# Reading a nanobody interface on a DUF6894 protein

An aspartate on one of the target's helices is held from two directions: one nanobody arginine pairs with its side chain, and another hydrogen bonds to its backbone. It belongs to a DUF6894 domain-containing protein from Methylobacterium, and the sequence here may be just one domain of that protein.

Target sequence: MPRYFIDLHDGSQPIHDEVGFDLPDLPAARAKVTRIMSAIARDMLPDVERQDYVACVRDGVGKVVYRARLSLAAEMVE

Starting nanobody: QVQLVESGGGLVQAEGSLRLSCLVSGDVQLVLFMGWYRQAPGKQREFVARISLSGNVHYADSVRGRFTISKDNSKKTLYLQMGSLQPEDTAVYYCRLATEDDYWGQGTQVTVSS

Backbone model:
């Protein structure tokens, strides 16, 4: 089973995945990133005006093969 | 299998301090957030504090300045240092580990007497 590595970036220090996940193909890795982003979206802070998250999927040779960004920009309206 | 076990709760007088611990056991690969929530009788569970794996912290307004969240990766333990405790802080405190899956501890009771 192929191994994919999912790095997360939250705007400060990146979280580098050195262990990886055994997933059957790239569509499975994309689905996993979608679930991760959904979990992040449910935990987004209500009192922070900007929140940005990037997930990068690397394959077994270290090539980035998929990237997803989740962004929230919010403001008080007078 | 991932398990979270809270400890450190108890009865304390107002203005007192407590330190909660949450031991994480099991194999966890991708941690998004670790945090503390609380639920007082008859109320909805509410956010208290969280820390990201990268170390970014966030607090509910009601506890900012009084509570400190921290973690010790070598001990696989999340902490909540609670100071200047008030009767309104009385609740069951839950440890949470947010991954793709959502894990909760069984809770530890904190009671602050006036």
């Amino acid at each position: 089973m192929p191994r994919y590595f999912i790095d997360l970036h939250d705007g400060s220090q990146p979280i580098h995945d050195e262990v990886g996940f055994d997933l059957p193909d790239l569509p499975a890795a994309r689905a996993k990133v979608t679930r991760i982003m959904s979990a992040i979206a449910r935990d987004m802070l209500p009192d922070v005006e900007r929140q940005d998250y990037v997930a990068c999927v690397r394959d077994g040779v270290g090539k980035v093969v998929y990237r997803a960004r989740l962004s929230l920009a919010a403001e008080m309206v007078e | 299998q991932v398990q979270l076990v809270e400890s450190g709760g108890g009865l304390v007088q107002a203005e007192g301090s407590l330190r909660l611990s949450c031991l994480v056991s099991g194999d966890v690969q991708l941690v998004l957030f670790m945090g503390w929530y609380r639920q007082a009788p008859g109320k909805q569970r509410e956010f208290v504090a969280r820390i990201s794996l990268s170390g970014n912290v966030h607090y509910a307004d009601s506890v900012r300045g009084r509570f400190t969240i921290s973690k010790d990766n070598s001990k696989k333990t999340l902490y909540l240092q609670m100071g200047s405790l008030q009767p309104e802080d009385t609740a069951v405190y839950y440890c949470r580990l947010a991954t793709e899956d959502d894990y909760w501890g069984q809770g530890t009771q904190v009671t602050v007497s006036s």

All structures and binding outcomes here come from computation, and none has been measured. Numbering runs sequentially along each chain, with no antibody scheme.

That aspartate is target D43, and the arginines are binder R96 and R50. CDR1 lies against hydrophobic target residues including L8, F21, I36 and I40. CDR2 meets the loop carrying D10, S12 and Q13, while CDR3 faces the positively charged K32 and R35. Each design is made from the running best and compared with it.

## L53→F/E100→D

With L53→F/E100→D, predicted binding goes up. In CDR2, L53 touches only target I15, whereas the larger phenylalanine also reaches L8, H9, D10 and the target's own Y53. In CDR3, the shorter aspartate keeps the salt bridges to target K32 and R35. The ring's wider coverage is a plausible cause, though the substitutions arrive together. Both are carried forward.

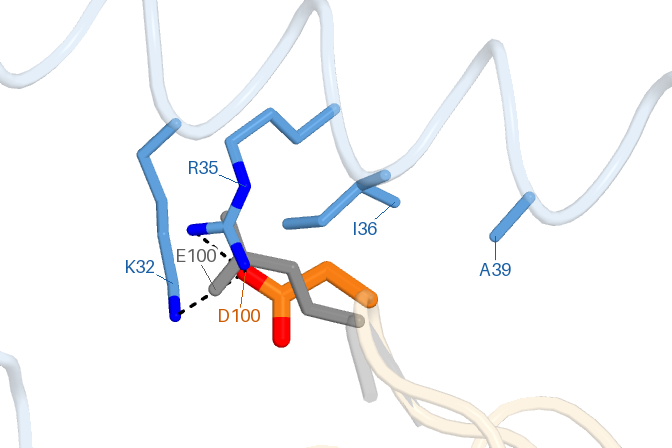
E100→D beside target K32, R35, I36 and A39, with the old side chain gray, the new one orange and the target's residues blue. Only one of the repeated predictions is pictured each time, with dashes for its possible hydrogen bonds; some don't hold up in repeat predictions, and the text doesn't count them.

## S54→A/T99→S

For S54→A/T99→S, the predicted direction of binding is downward. Binder S54 hydrogen bonds to target D10 and S12, while alanine has no hydroxyl and only grazes that loop. Position 99 just brushes target A39 with either residue. The missing hydrogen bonds are the likelier cause, and neither substitution is kept.

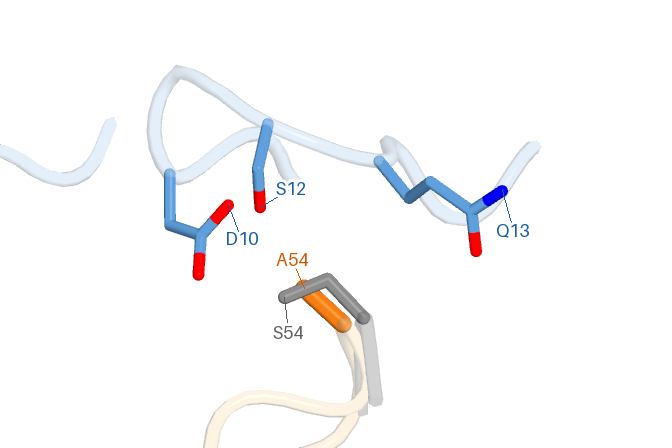
S54→A with target D10, S12 and Q13.

## R50→Y/F53→Y/S54→D

The computed verdict on R50→Y/F53→Y/S54→D is strongly destabilizing for binding. The model cannot place this nanobody reliably, so there are no new contacts to read. Chemically, it removes the arginine that holds the target's D43 backbone, adds a hydroxyl to a well-packed ring and puts an acid where serine meets target D10. Any of these could contribute.

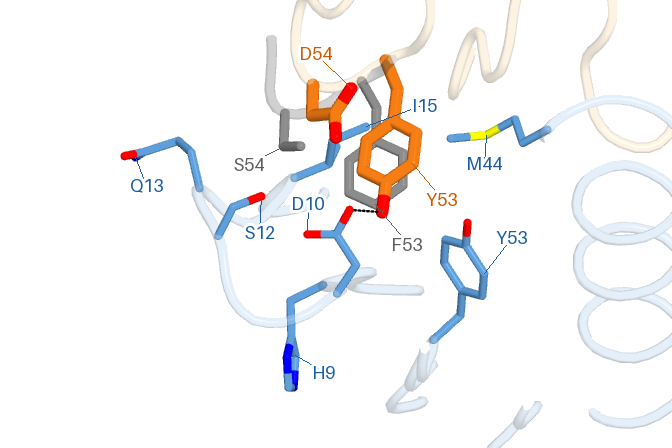
F53→Y and S54→D among target H9, D10, S12, Q13, I15, M44 and Y53.

## F33→I/D100→E

Predicted binding drops with F33→I/D100→E. In CDR1, F33 lies against target I40 and D43, but the smaller isoleucine reaches only D43. Glutamate at binder position 100 makes the same salt bridges as aspartate. Lost hydrophobic contact with I40 may explain the decline, though the two effects are not separated.

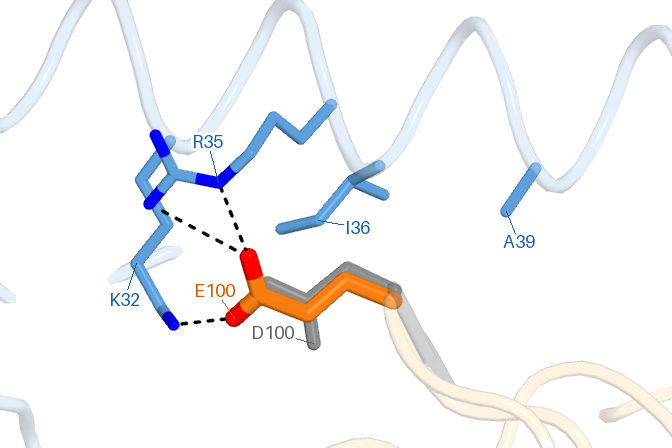
D100→E with target K32, R35, I36 and A39.

## S54→G/H58→T/D102→T

S54→G/H58→T/D102→T moves predicted binding in neither direction. Glycine gives up the serine's side-chain bonds but hydrogen bonds to target S12 through its backbone, which may compensate. Binder T58 rests on target L45 as histidine does, and T102 loses a salt bridge to target R42. The running best is unchanged.

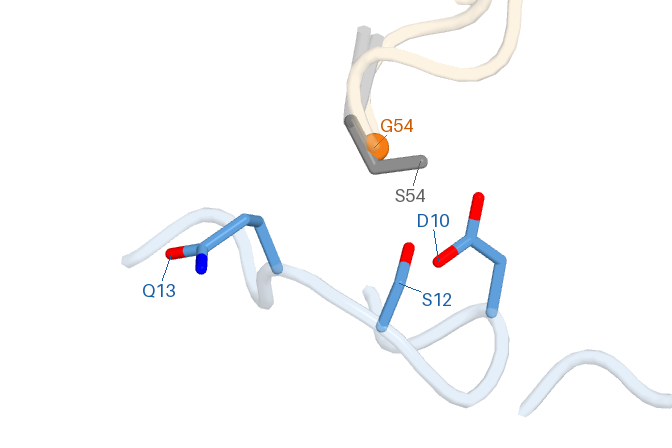
S54→G with target D10, S12 and Q13.

## F53→Y

On its own, F53→Y is predicted to be strongly destabilizing for binding. The binder's tyrosine still touches target L8, D10 and I15, and it gains a hydrogen bond to the D10 backbone. However, it loses target H9 and Y53, and binder N56 loses its bond to D10. Accommodating the hydroxyl seems to disturb the fit of the ring and its neighbors.

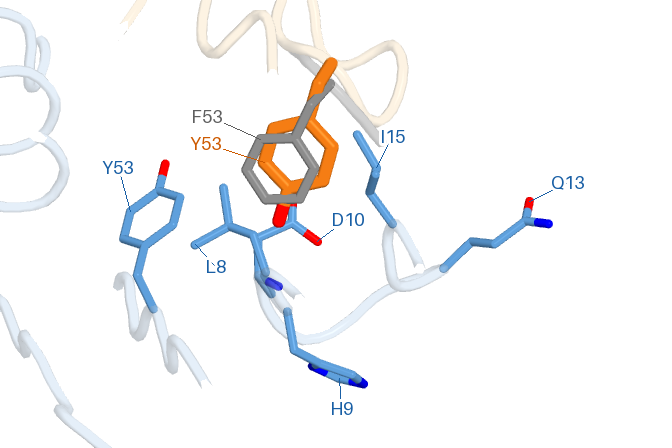
F53→Y among target L8, H9, D10, Q13, I15 and Y53.

## Q29→N/A98→V

With Q29→N/A98→V, predicted binding stays about where it is. In CDR1, asparagine keeps the glutamine's contacts with target F21 and the G20 backbone, touches V19 and adds a hydrogen bond to D17. In CDR3, alanine skims target D43, and valine also skims A39 and R42. The additions bring no clear benefit and are not kept.

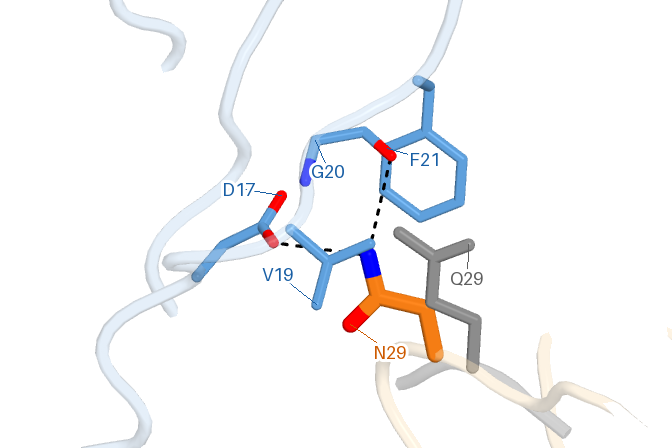
Q29→N with target D17, V19, G20 and F21.

## L30→Y

L30→Y sends predicted binding upward. This CDR1 leucine sits against target I6, L8, F21 and I36. Tyrosine keeps those partners, extends to I15 and D17, and hydrogen bonds to the I6 backbone. It appears to suit a hydrophobic pocket with a polar group at the far end. Although binder D102 loses its salt bridge to target R42, this design becomes the running best.

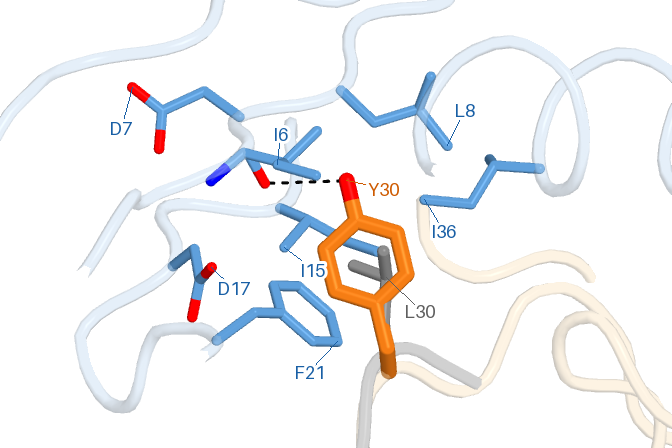
L30→Y among target I6, D7, L8, I15, D17, F21 and I36.

## Q29→H

The computed verdict on Q29→H is neutral for binding. Histidine lies on target V19 and F21 as glutamine does, but drops the hydrogen bond to the G20 backbone. That bond seems dispensable as long as the packing remains. The running best keeps Q29.

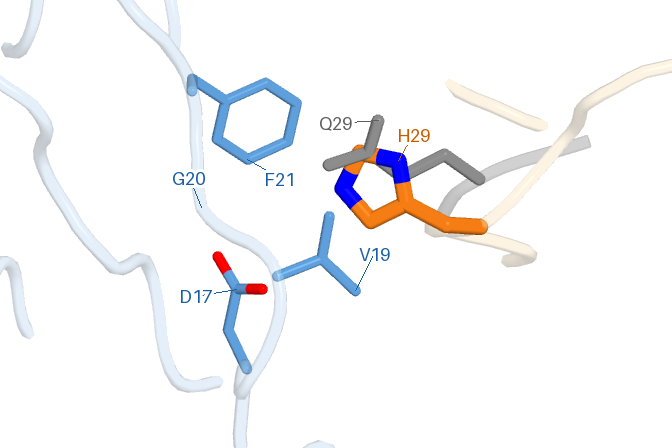
Q29→H with target D17, V19, G20 and F21.

## R50→S

Predicted binding falls sharply with R50→S. The CDR2 arginine bonds to the target's D43 backbone and lies along L45, while serine makes no lasting contact with the target. Binder L32 and F33 also lose target I40, and binder F33 and F53 now touch M44. The long arginine may therefore help seat the surrounding interface.

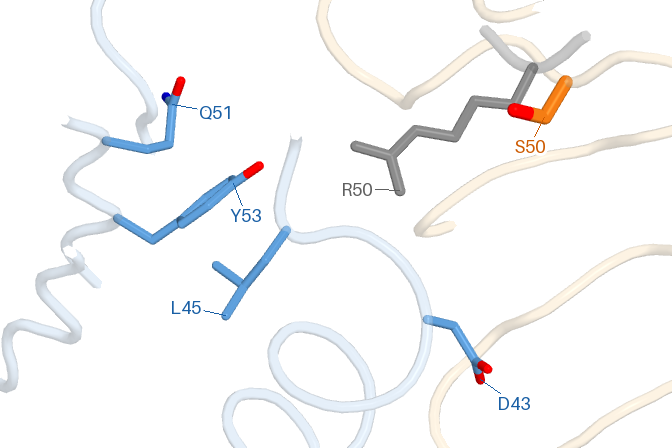
R50→S with target D43, L45, Q51 and Y53.

## L32→M/R50→I

For L32→M/R50→I, predicted binding heads steeply downward. In CDR1, L32 spans target I36 and I40, whereas methionine keeps only I36. Isoleucine at binder position 50 touches target M44 but has no side-chain donor for the D43 backbone, and binder F33 again loses I40. This resembles R50→S, so the methionine's share is unclear.

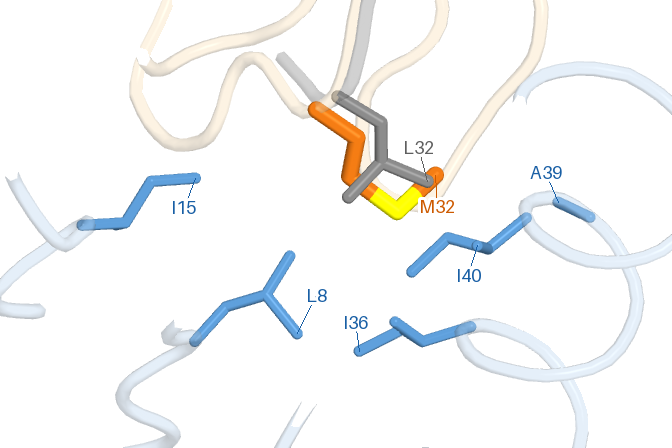
L32→M among target L8, I15, I36, A39 and I40.

## F53→A/D100→L

F53→A/D100→L is computed to be strongly destabilizing for binding. No trustworthy arrangement of the complex emerges. Alanine removes the ring that covers target L8, P14 and I15, and leucine removes the charge that pairs with target K32 and R35. Both losses are plausible causes, and this design cannot rank them.

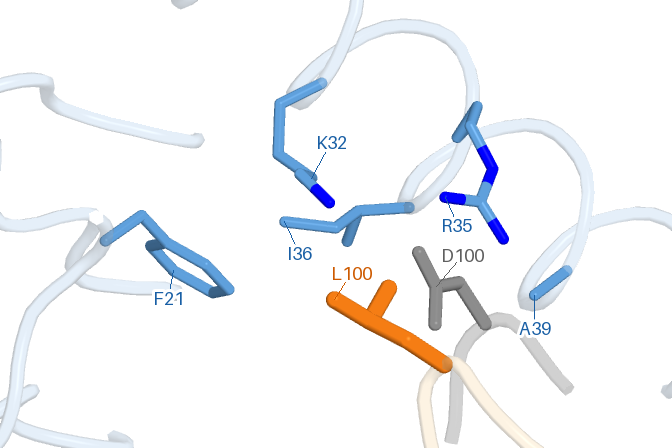
D100→L with target F21, K32, R35, I36 and A39.

## R50→Y

With R50→Y alone, predicted binding goes down. Tyrosine touches target M44 in place of the arginine's D43 and L45, and binder L32 and F33 both lose I40. The decline is milder than with serine, perhaps because the ring fills some of the space, but bulk does not appear to replace the backbone hydrogen bond.

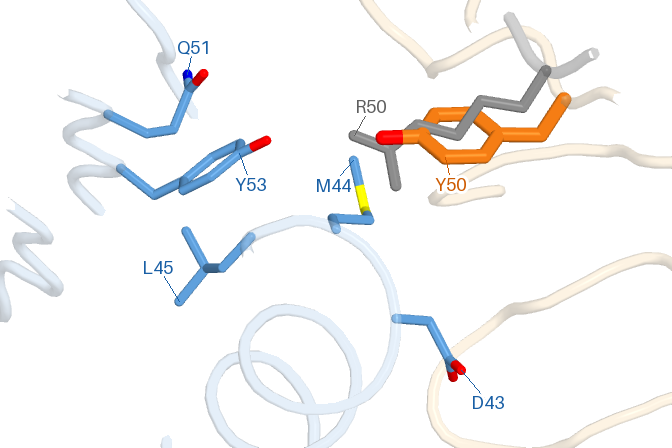
R50→Y with target D43, M44, L45, Q51 and Y53.

## Y30→F

The predicted direction for Y30→F is downward. Phenylalanine keeps the contacts with target I6, L8, I15, F21 and I36, losing the hydrogen bond to the I6 backbone and the touch on D17. Since the side chains differ only by a hydroxyl, this is good evidence that the group contributes in the model.

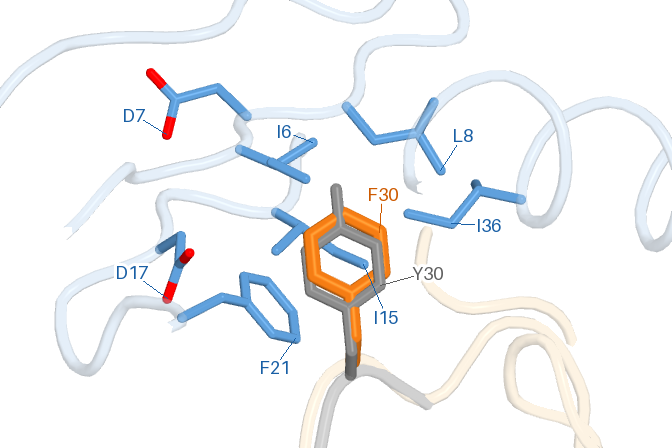
Y30→F among target I6, D7, L8, I15, D17, F21 and I36.

## S54→E

The computed verdict on S54→E is strongly destabilizing for binding. Where serine hydrogen bonds to target D10, glutamate presses a negative charge against it. Binder F53 loses D10 too, and binder H58 loses a bond to target D47. Charge repulsion and extra bulk are the likely problems, consistent with the earlier design containing S54→D.

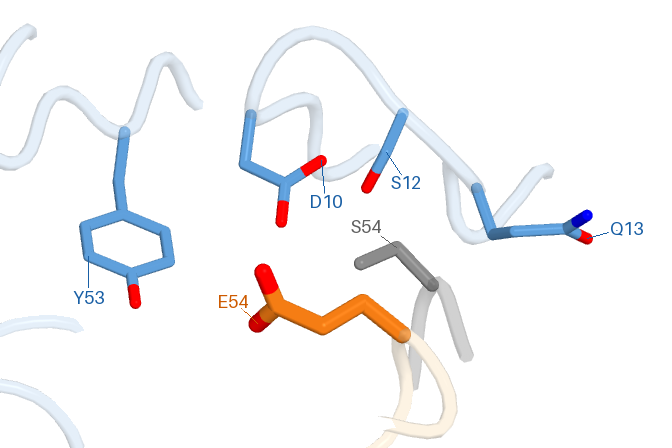
S54→E with target D10, S12, Q13 and Y53.

## Q29→H/A98→V/D102→T

With Q29→H/A98→V/D102→T, predicted binding rises. Histidine stays on target V19 and F21, this time trading the G20 backbone bond for one to D17. Binder V98 lightly touches target A39 as well as D43, and T102 gives up a faint contact with R42. Each substitution has appeared in a neutral design, and the contacts do not clearly explain the joint gain. All three enter the running best.

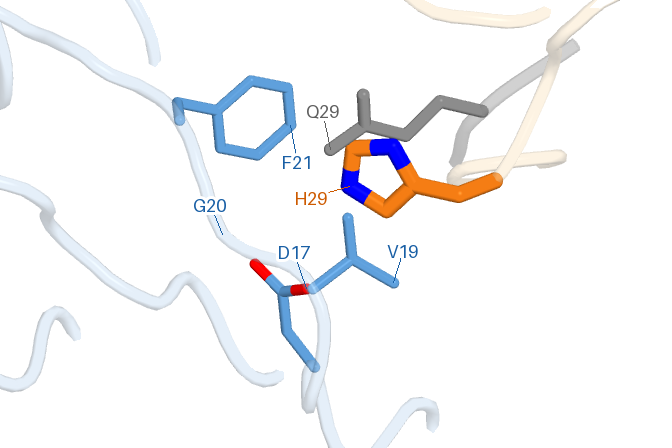
Q29→H with target D17, V19, G20 and F21.

## L32→M/R50→F

L32→M/R50→F takes predicted binding far downward. Methionine now keeps target I36 and I40 and adds L8. Phenylalanine at binder position 50 only grazes target D43, with neither the backbone bond nor the L45 contact, and binder H29 loses its bond to D17. The missing arginine is the likelier cause, although L32→M is not tested alone.

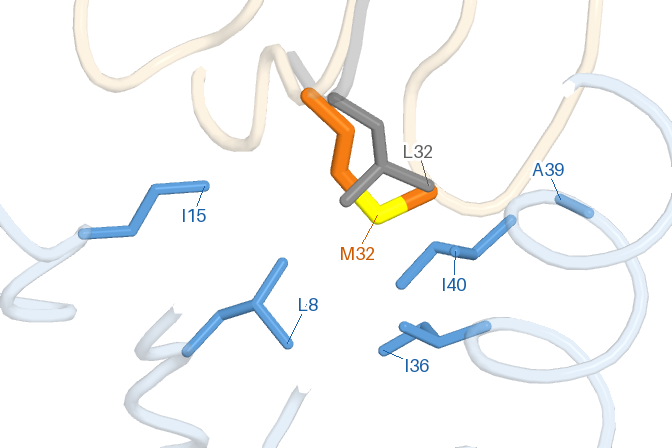
L32→M among target L8, I15, I36, A39 and I40.

## L32→Y/R96→F

L32→Y/R96→F is predicted to be strongly destabilizing for binding. Tyrosine keeps target I36 but leaves I40 for L8 and I15, which binder Y30 and F53 already cover between them. In CDR3, phenylalanine rests on target D43 without the arginine's salt bridge. Crowding and the lost charge pair could each matter, and neither substitution is kept.

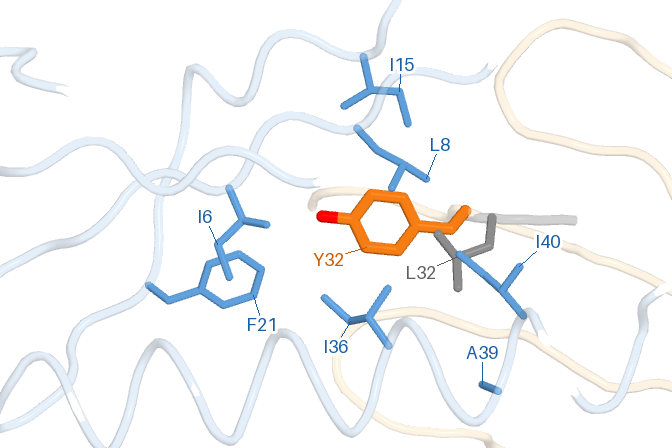
L32→Y among target I6, L8, I15, F21, I36, A39 and I40.

## The final design

The overall best carries Q29→H/L30→Y/L53→F/A98→V/E100→D/D102→T. Its predicted binding is far better than that of the starting nanobody, and its interface is modelled with confidence.

Final nanobody: QVQLVESGGGLVQAEGSLRLSCLVSGDVHYVLFMGWYRQAPGKQREFVARISFSGNVHYADSVRGRFTISKDNSKKTLYLQMGSLQPEDTAVYYCRLVTDDTYWGQGTQVTVSS

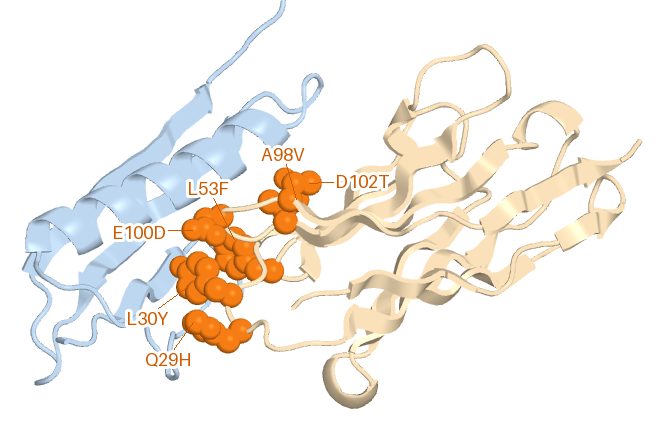
The whole final complex, with the target pale blue, the binder pale orange and the side chains that differ from the start as orange spheres.

## What this target wants

The predictions favor two different aromatic residues on the binder. Position 30 suits tyrosine, whose ring packs among target I6, I15, F21 and I36 while its hydroxyl reaches the I6 backbone. Position 53 suits phenylalanine, against target L8, P14, I15 and Y53. Exchanging tyrosine and phenylalanine at either position lowers predicted binding.

They also favor arginine at binder position 50, bonded to the target's D43 backbone, since every design that replaces it does worse. Position 54 suits a small, uncharged residue that can hydrogen bond to the target's D10 loop, such as serine or possibly glycine.

The evidence is less direct for binder positions changed only in combination. It favors keeping L32 and F33 on the target's I36 and I40 surface, R96 paired with target D43, and an acid at position 100 facing K32 and R35. Positions 29, 58, 98 and 102 look more tolerant, with H29, V98 and T102 favored as a set.

The main things to avoid, on these predictions, are an acid beside target D10, a hydroxyl on the binder's ring at position 53, and the loss of binder R50.